# A nanobody against vitellogenin-6: mutations and molecular contacts

The target was vitellogenin-6 (vit-6), a yolk protein of Caenorhabditis elegans, represented by this sequence: ANCVVKSTKINTFDQVAYRNQFTPCYSVLAKDCGSEKSEPRFVVLMKKINEKKEWKNVKVVYGENEIEMYKTEEGLICRVNGEEIEYQPESEIEKKQYNIIWLNKNTLKFDSDDVTVQFDGVNARIHLSALYRNQQCGLCGHYDNEKETEFYDAENQENTIPKFAKSYLYKDSKCN

The starting binder was this nanobody: QVQLVESGGGLVQPGGSLRLSCAASGFRFSSYAMNWVRQPPGKGLEWVSGISKSGDSTTYADSVEGRFTIIRDNDKKMVYLQMTSLKTEDTAVYYCARDRYYDFWSGTYGMDVEGQGTQVTVSS

This is the structural model for those sequences.
């Protein structure tokens, strides 16, 4: 299943479309929300990084690894655990649990068995394994083939779209 | 250089079986989900089946579910499509493809079809 973020438009895993205005604070796009797990296997986050442009920063937390992808005036940047990874055309950067692939100089893909994220600096596509059916939450919905529950918030309560979206703001020291 | 080489096609009668093979080279095969797609005569590409990187998850188009089985061997860098109960509408050129990508400009999904394909013809 795929969730597509096209600038401010989100088309969820269950094909429900709506608009979300991203802020300089991370929002949870997709997250392992399995009821039997104390720690999620993945979290996909997105924030806006420029007030006048639709540039985004995407962060993937996957196990103990933190992958950050964002656009600059000089191109698309990828950092793994804080260290920048150089663009190498015609090659890919291979890790044990995941892979980072430069589809071209302006498009990155984080790839794992659980989640795949394609990102070009403005737009993102999130693909989830069918194993996460009914076990995912975030701005991309619940992946439960139910359109009526798509906007249940992080505490599984029905909400308007703005309140649903606010419930998925990622809390950190600068964004509370 | 990425290469995907399909083989195993041929002429078969309705109800027959074939096993298609796809040999991969030039990339880390175990890091990609793989797909079979087909092109029937005079038509566009049609997705047939997909398999996750590890092989733990498989998916099928409705038209082939229960008749086709996708299998991968990461040690040999091979993907297979075991086809049974073949019908005349299965006649097509079959291709294997790496991950589907999403084209944000067109709003469509595309697949990286890089091989020549293998012809499957089902006729009595």
């Amino acid at each position: 299943a795929n969730c597509v973020v096209k600038s401010t438009k989100i088309n969820t895993f269950d094909q429900v479309a709506y608009r979300n205005q991203f802020t300089p604070c991370y929002s949870v796009l997709a997250k392992d929300c399995g009821s039997e797990k104390s720690e999620p296997r993945f979290v996909v986050l997105m924030k806006k990084i420029n007030e006048k442009k639709e540039w985004k920063n995407v962060k993937v937390v996957y196990g103990e690894n933190e992958i950050e992808m964002y656009k600059t005036e000089e191109g698309l940047i990828c950092r793994v655990n804080g260290e920048e990874i150089e663009y190498q055309p015609e090659s890919e950067i291979e890790k044990k649990q995941y892979n980072i692939i430069w589809l071209n100089k302006n498009t990155l893909k984080f790839d794992s068995d659980d989640v795949t994220v394609q990102f070009d600096g403005v737009n993102a596509r999130i693909h989830l394994s069918a194993l996460y059916r009914n076990q995912q939450c975030g701005l991309c919905g619940h992946y439960d083939n139910e359109k009526e529950t798509e906007f249940y918030d992080a505490e599984n309560q029905e909400n308007t779209i703005p309140k649903f979206a606010k419930s998925y703001l990622y809390k950190d020291s600068k964004c509370n | 250089q990425v290469q995907l080489v399909e083989s195993g096609g041929g002429l078969v009668q309705p109800g027959g079986s074939l096993r298609l093979s796809c040999a991969a080279s030039g990339f880390r095969f175990s890091s990609y989900a793989m797909n079979w797609v087909r092109q029937p005569p005079g038509k566009g590409l049609e997705w047939v089946s997909g398999i996750s990187k590890s092989g733990d998850s498989t998916t099928y188009a409705d038209s082939v579910e229960g008749r086709f089985t996708i299998i991968r061997d990461n040690d040999k860098k091979m993907v297979y499509l075991q086809m049974t109960s073949l019908k005349t509408e299965d006649t097509a050129v079959y291709y294997c493809a790496r991950d589907r990508y999403y084209d944000f400009w067109s709003g469509t999904y595309g697949m990286d079809v890089e091989g020549q394909g293998t012809q499957v013809t089902v006729s009595s």

The target site combined strands and loops. An acidic loop, Glu90 to Glu94, lay near a strand bearing Asn99, Ile101 and Leu103, and the surface continued past Asp111 to Val4, Gln118 and Arg125. All effects on binding were estimated from computed structures, and none was tested by experiment. Residues are numbered sequentially along each chain, without an antibody numbering scheme, and the binder's three recognition loops are called CDR1, CDR2 and CDR3.

## 1. Phe27Arg, Tyr32Leu and Lys53Arg

Phe27Arg and Tyr32Leu in CDR1, with Lys53Arg in CDR2, left predicted binding as poor as at the start. The set removed two aromatic rings and added positive charge, but neither design could be placed reliably on the target, so there were no contacts to compare. The starting design remained the running best.

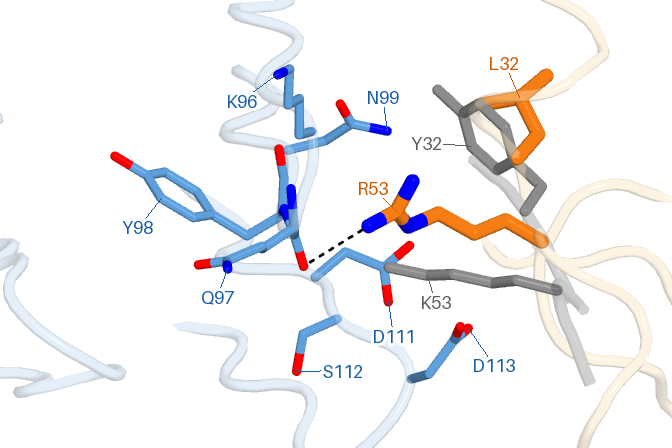
Lys53Arg and Tyr32Leu are shown with target Lys96 to Asn99 and Asp111 to Asp113, with old side chains gray, new ones orange and target residues blue. In every panel, a dashed line is a polar contact in that particular model; a bond that most other predictions lack is treated as absent in the text.

## 2. Lys53Asn, Arg100Trp and Phe104Ile

I'd call Lys53Asn, with Arg100Trp and Phe104Ile in CDR3, neutral for predicted binding. Removing two positive charges and rearranging the loop's hydrophobic bulk left the binding orientation just as uncertain. The mutations were dropped.

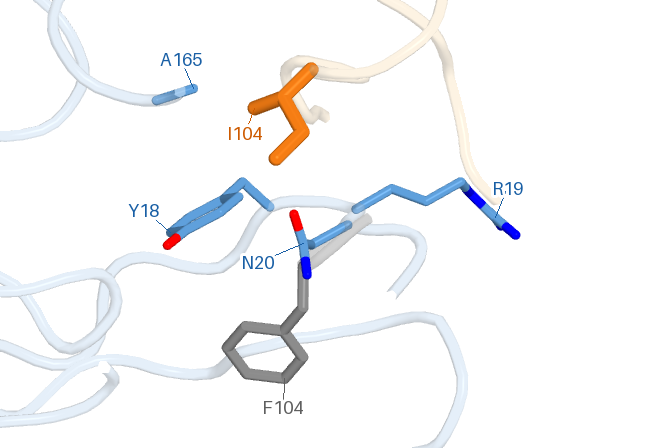
Phe104Ile is shown with target Tyr18, Arg19, Asn20 and Ala165, the old binder laid onto the new pose.

## 3. Asp99Glu, Trp105Glu, Ser106Thr and Thr108Tyr

The CDR3 variant with Asp99Glu, Trp105Glu, Ser106Thr and Thr108Tyr showed a large gain in predicted affinity. The binder now took up a credible pose, although none of the new residues touched the target consistently. They may have reshaped the loop so that neighbors such as Phe104 could engage, but no single mutation could be credited. This variant became the running best.

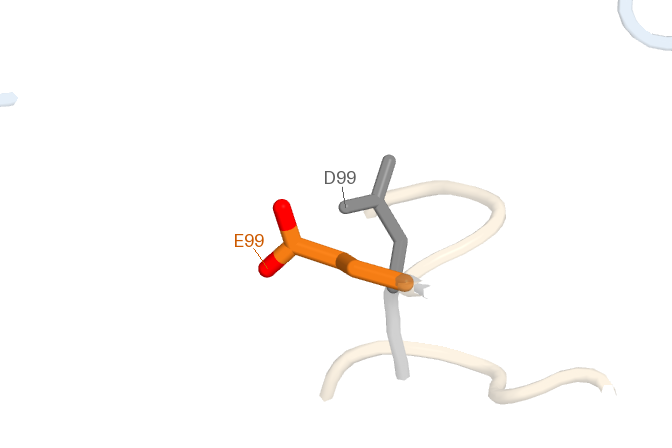
Asp99Glu is shown with the old binder laid onto the new pose and no target residue close enough to draw.

## 4. Ala33Asp and Gly110Ala

Versus the running best, Ala33Asp in CDR1 with Gly110Ala in CDR3 was predicted to bind better. Neither position held a steady contact before or after, but binder Arg28 now packed against target Glu94, and binder Ser30 hydrogen-bonded to the same glutamate. An indirect effect on loop shape was plausible, since alanine restricts the backbone more than glycine does. Both mutations were kept.

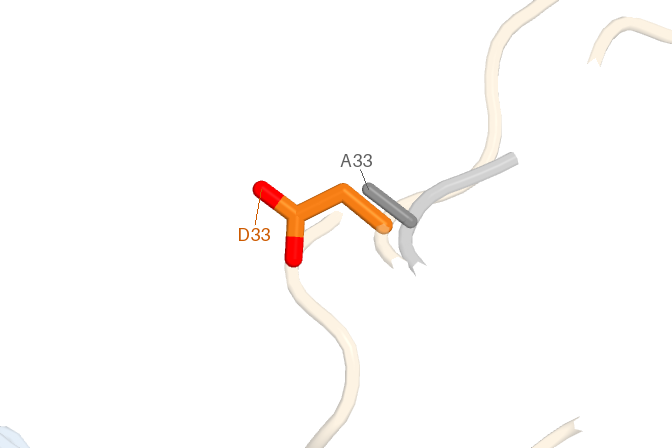
Ala33Asp is shown with no target residue near enough to draw.

## 5. Gly26Asn, Phe27Lys, Asp56His, Tyr101Leu and Phe104Leu

The set Gly26Asn, Phe27Lys, Asp56His, Tyr101Leu and Phe104Leu fell far below the running best in predicted binding. No reliable pose survived, and the set was discarded.

Previously, binder Gly26 had made a backbone hydrogen bond to target Glu92, and binder Phe27 had rested on target Glu90, while binder Asp56 and Tyr101 only grazed the surface. Binder Phe104 had packed among target Val4, Asp120, Asn123, Ala124 and Arg125. Leucine may have filled that space less well than a flat ring, though the other mutations could also have been responsible.

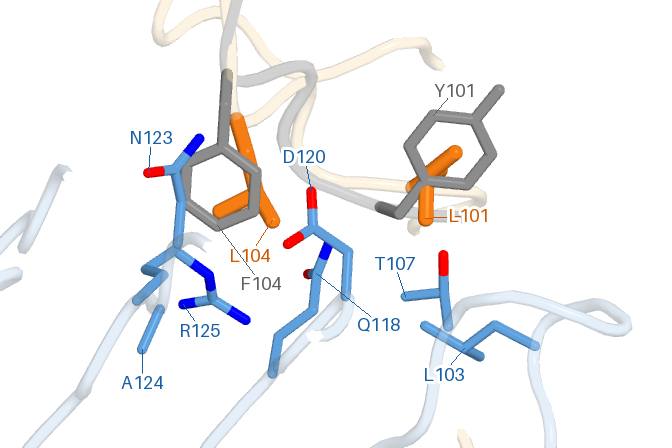
Phe104Leu and Tyr101Leu are shown with target Leu103, Gln118, Asp120 and Asn123 to Arg125.

## 6. Asp33Ala, Tyr108Thr and Ala110Thr

Asp33Ala, Tyr108Thr and Ala110Thr were worth a look because together they hardly moved predicted binding. None of these positions engaged the target steadily in either form. Packing against target Leu103 passed from binder Tyr32 to binder Tyr101, perhaps an even exchange. The running best was unchanged.

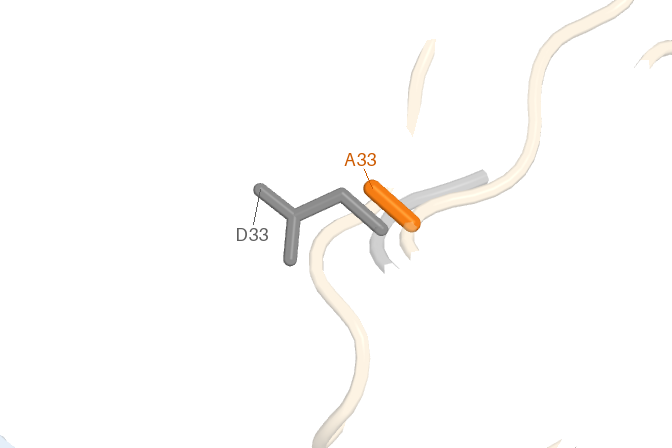
Asp33Ala is shown with no target residue within drawing range.

## 7. Arg28Thr, Ser30Arg, Arg100Lys, Tyr108Thr and Ala110Pro

I'd call the combination of Arg28Thr, Ser30Arg, Arg100Lys, Tyr108Thr and Ala110Pro a narrow winner for predicted binding. Binder residue 28 kept its backbone pairing with target Ser91 but traded packing against Glu94 and Asn99 for hydrogen bonds to the target backbone at Ser91 and Ile93. Where binder Ser30 had bonded to target Glu94, the longer arginine reached the backbone of Ile93 and Glu94 and lay against Lys95. Hydrogen-bond donors plausibly suited this loop's carbonyl groups.

The new CDR3 residues made no lasting contacts, but binder Tyr101 engaged target Leu103 and Asn104, and binder Tyr109 bonded to target Asn2. All five mutations were carried forward.

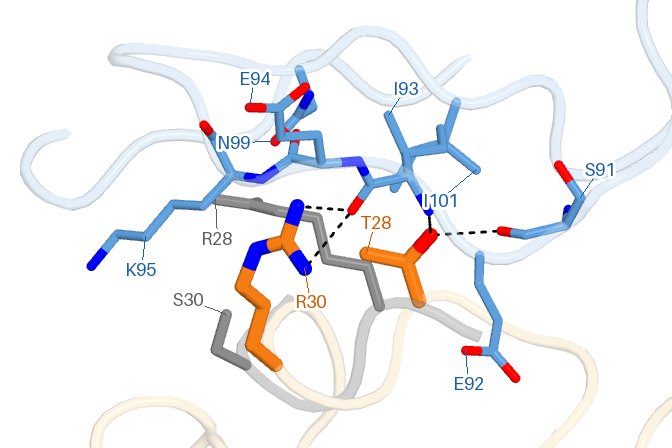
Arg28Thr and Ser30Arg are shown with target Ser91 to Lys95, Asn99 and Ile101.

## 8. Gly26Asn, Arg30Asp and Phe104Thr

The variant with Gly26Asn, Arg30Asp and Phe104Thr showed a large loss in predicted affinity. All three positions had touched the target, and the binder no longer had a dependable pose. Aspartate at 30 could not donate arginine's hydrogen bonds and may have been repelled by the acidic loop, while threonine at 104 offered much less packing surface. These effects could not be separated, and the set was dropped.

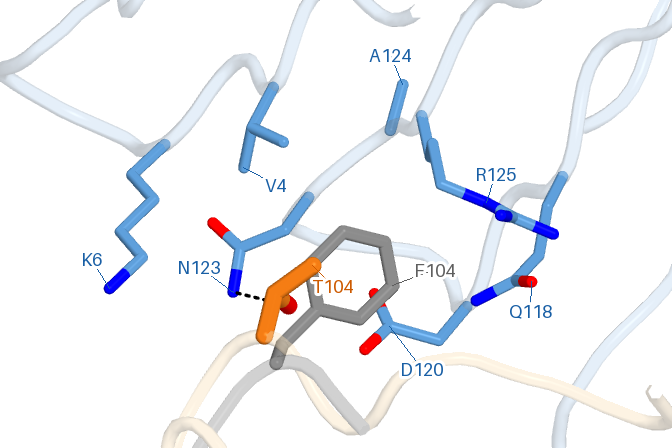
Phe104Thr is shown with target Val4, Lys6, Gln118, Asp120 and Asn123 to Arg125.

## 9. Phe104Tyr and Pro110Ala

Versus the running best, Phe104Tyr with Pro110Ala was predicted to bind about equally well. Tyrosine preserved the ring's packing and added hydrogen bonds to target Gln118, Asn123 and Arg125. Elsewhere some contacts formed, but binder Tyr101 released target Leu103 and Asn104. That loss, or the cost of stripping water from a hydroxyl, may have offset the new bonds. Neither mutation was adopted here.

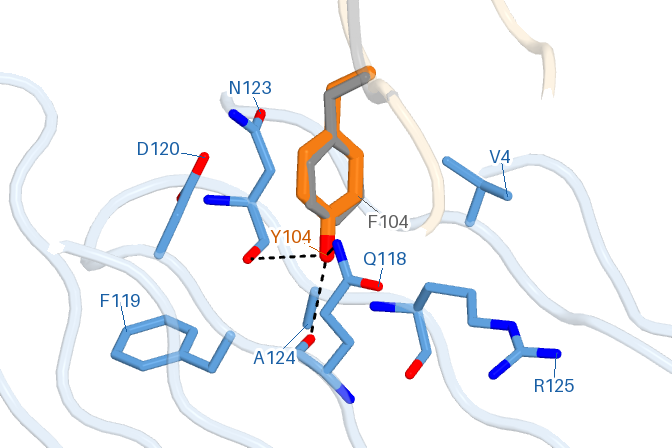
Phe104Tyr is shown with target Val4, Gln118 to Asp120 and Asn123 to Arg125.

## 10. Thr28Lys and Tyr101Thr

The pair Thr28Lys and Tyr101Thr greatly underperformed the running best in predicted binding. Binder Thr28 had bonded to the acidic loop's backbone, and binder Tyr101 to target Asn104 while lying against Leu103. With a flexible cation in one place and a short side chain in the other, no convincing pose remained, perhaps because two parts of the interface were disturbed at once. The pair was rejected.

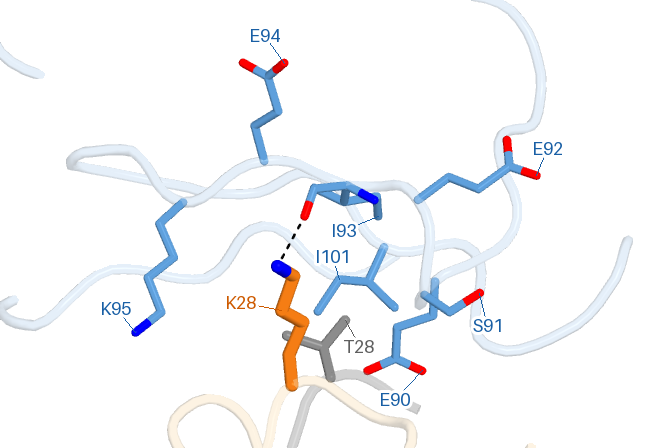
Thr28Lys is shown with target Glu90 to Lys95 and Ile101.

## 11. Thr28Lys, Thr108Lys and Pro110Ala

Thr28Lys, Thr108Lys and Pro110Ala merited a look because they probably impaired modeled binding. Binder Lys28 made a backbone hydrogen bond to target Glu90 and touched Asn99, but lost threonine's bonds to Ser91 and Ile93. Binder Arg30 also let go of the loop, while positions 108 and 110 still had no steady partner. Lysine formed no salt bridge, suggesting that opposite charge alone was not enough at this acidic surface. The running best stood.

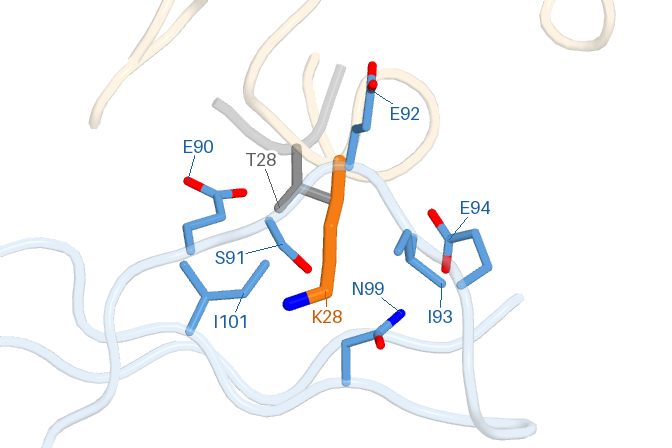
Thr28Lys is shown with target Glu90 to Glu94, Asn99 and Ile101.

## 12. Asp56Ser, Ser57Glu and Pro110Ala

I'd call Asp56Ser and Ser57Glu in CDR2, with Pro110Ala, a winner for predicted binding. The contacts did not explain why. Binder Glu57 only brushed target Ala130, positions 56 and 110 held no steady contact, and binder Tyr101 lost its hold on target Leu103 and Asn104. All three mutations entered the running best.

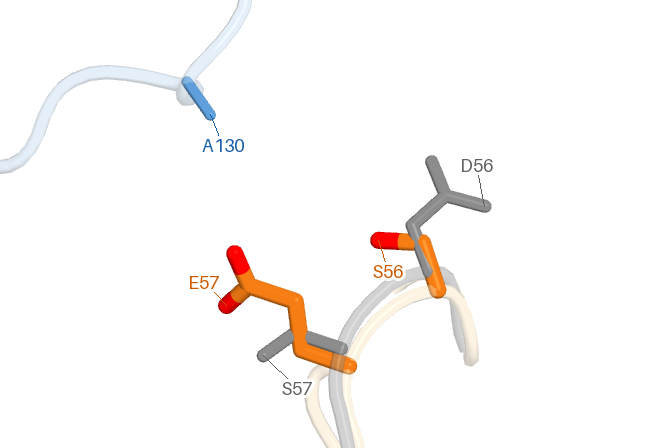
Ser57Glu and Asp56Ser are shown with target Ala130.

## 13. Gly26Tyr, Phe27Asn and Arg30Asn

The variant with Gly26Tyr, Phe27Asn and Arg30Asn showed a loss in predicted affinity. Binder residue 26 lost its backbone bond to target Glu92, residue 27 shifted from target Glu90 to Glu92, and the shorter Asn30 no longer held the loop. Binder Thr28 and Tyr32 also lost hydrogen bonds. New packing by Thr28 and a salt bridge from binder Lys100 to target Glu90 apparently did not compensate, and the variant was set aside.

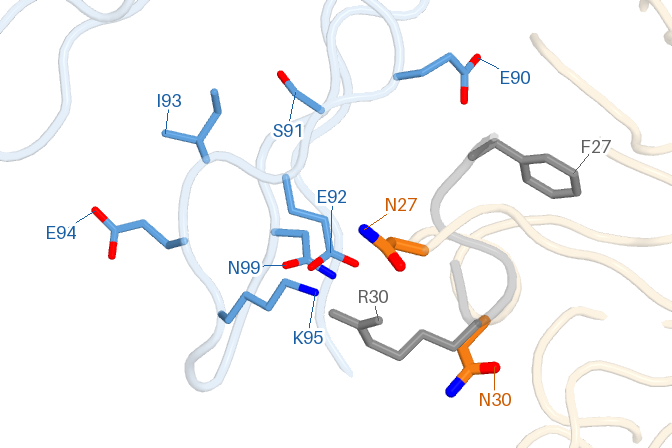
Arg30Asn and Phe27Asn are shown with target Glu90 to Lys95 and Asn99.

## 14. Thr28Tyr and Glu57Ser

Versus the running best, Thr28Tyr with Glu57Ser was predicted to bind worse. Binder Tyr28 packed against and hydrogen-bonded to target Glu94 and Asn99, but lacked threonine's bond to Ile93. Binder Arg30 exchanged packing on target Lys95 for a salt bridge with Glu94, and binder residue 57 lost its faint touch on target Ala130. Either the ring's bulk or the loss of Glu57 could have outweighed the new contacts. Neither mutation was kept.

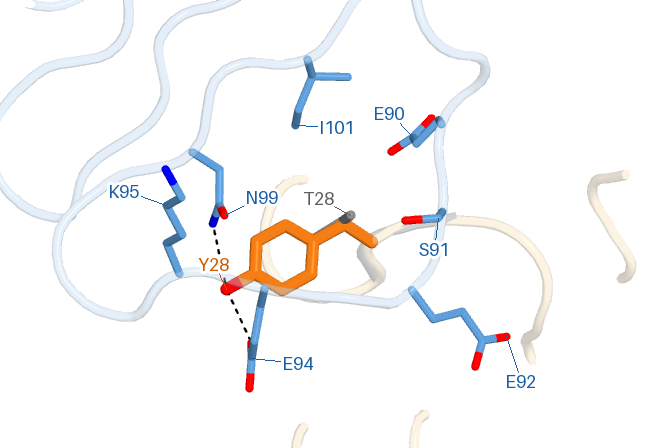
Thr28Tyr is shown with target Glu90 to Glu92, Glu94, Lys95, Asn99 and Ile101.

## 15. Thr28Ile and Lys100Arg

The pair Thr28Ile and Lys100Arg outperformed the running best in predicted binding. Isoleucine kept threonine's branching at the beta carbon but replaced its hydrogen bonds with packing against target Glu92, Ile93, Glu94, Asn99 and Ile101. Despite its charge, this region seemed to offer a useful nonpolar surface. Binder Arg100 packed against target Leu103 and bonded to its backbone, where lysine had scarcely reached, and binder Tyr32 settled against target Ile101. Binder Phe27 and Arg30 lost some packing. Either mutation could have supplied the gain, and both were kept.

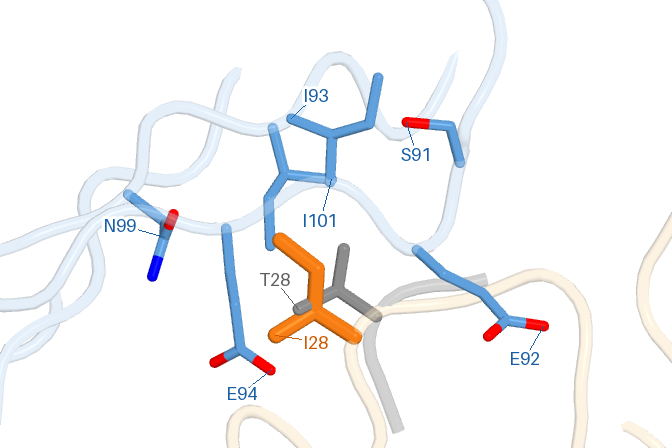
Thr28Ile is shown with target Ser91 to Glu94, Asn99 and Ile101.

## 16. Ile28Phe

Ile28Phe was worth a look because, on its own, it severely impaired predicted binding. The ring still touched target Ile93, Glu94 and Asn99 but lost Glu92 and Ile101, and binder Tyr32 also left target Ile101. New contacts with target Glu90 and Glu94 did not make up for this. Since both side chains are hydrophobic, shape was the likely difference. Ile28 was retained.

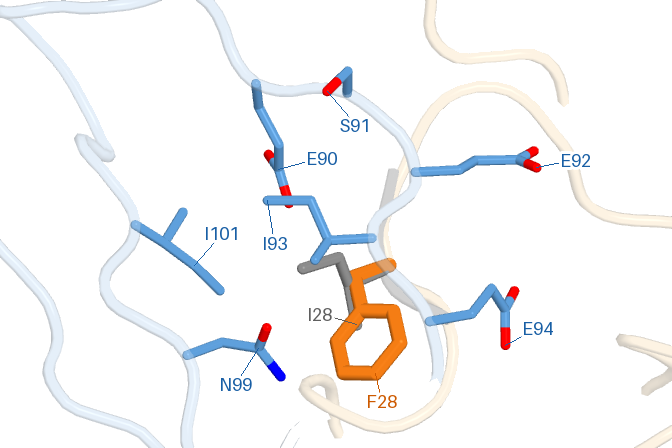
Ile28Phe is shown with target Glu90 to Glu94, Asn99 and Ile101.

## The resulting design and its lessons

The best design overall came from trial 15 and was predicted to bind far better than the start: QVQLVESGGGLVQPGGSLRLSCAASGFIFRSYDMNWVRQPPGKGLEWVSGISKSGSETTYADSVEGRFTIIRDNDKKMVYLQMTSLKTEDTAVYYCARERYYDFETGTYAMDVEGQGTQVTVSS

It carried Arg28Ile, Ser30Arg, Ala33Asp, Asp56Ser, Ser57Glu, Asp99Glu, Trp105Glu, Ser106Thr and Gly110Ala.

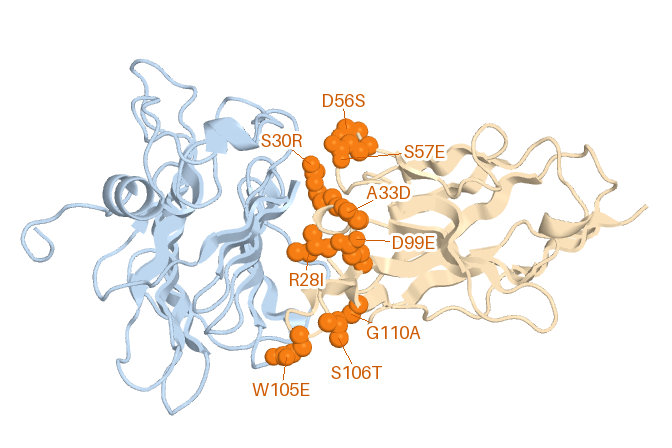
The final complex is shown with the target pale blue, the binder pale orange and the side chains that differ from the start as orange spheres.

At the target's acidic loop, the predictions favored a compact, beta-branched residue at binder position 28, with isoleucine reaching target Ile101. Polar contacts surrounded it: binder Gly26 and framework Lys77 engaged target Glu92, while binder Tyr32 and Arg98 engaged target Glu90. Further across the site, binder Ser31 and Lys53 held target Asp111, and binder Arg100 lay against target Leu103. Around target Arg125, the modeled interface used the aromatic rings of binder Tyr102, Phe104 and Tyr109, with tyrosine apparently tolerated at 104.

The clearest thing to avoid was phenylalanine at binder position 28. The predictions also disfavored sets that put lysine or tyrosine there, replaced Gly26, shortened Arg30 to aspartate or asparagine, or removed the ring at 104 from a docked binder, although none of these changes was tested alone. Overall, they favored fitted shape over added charge or extra hydrogen bonds, and they rewarded attention to loop residues that made little or no contact with the target.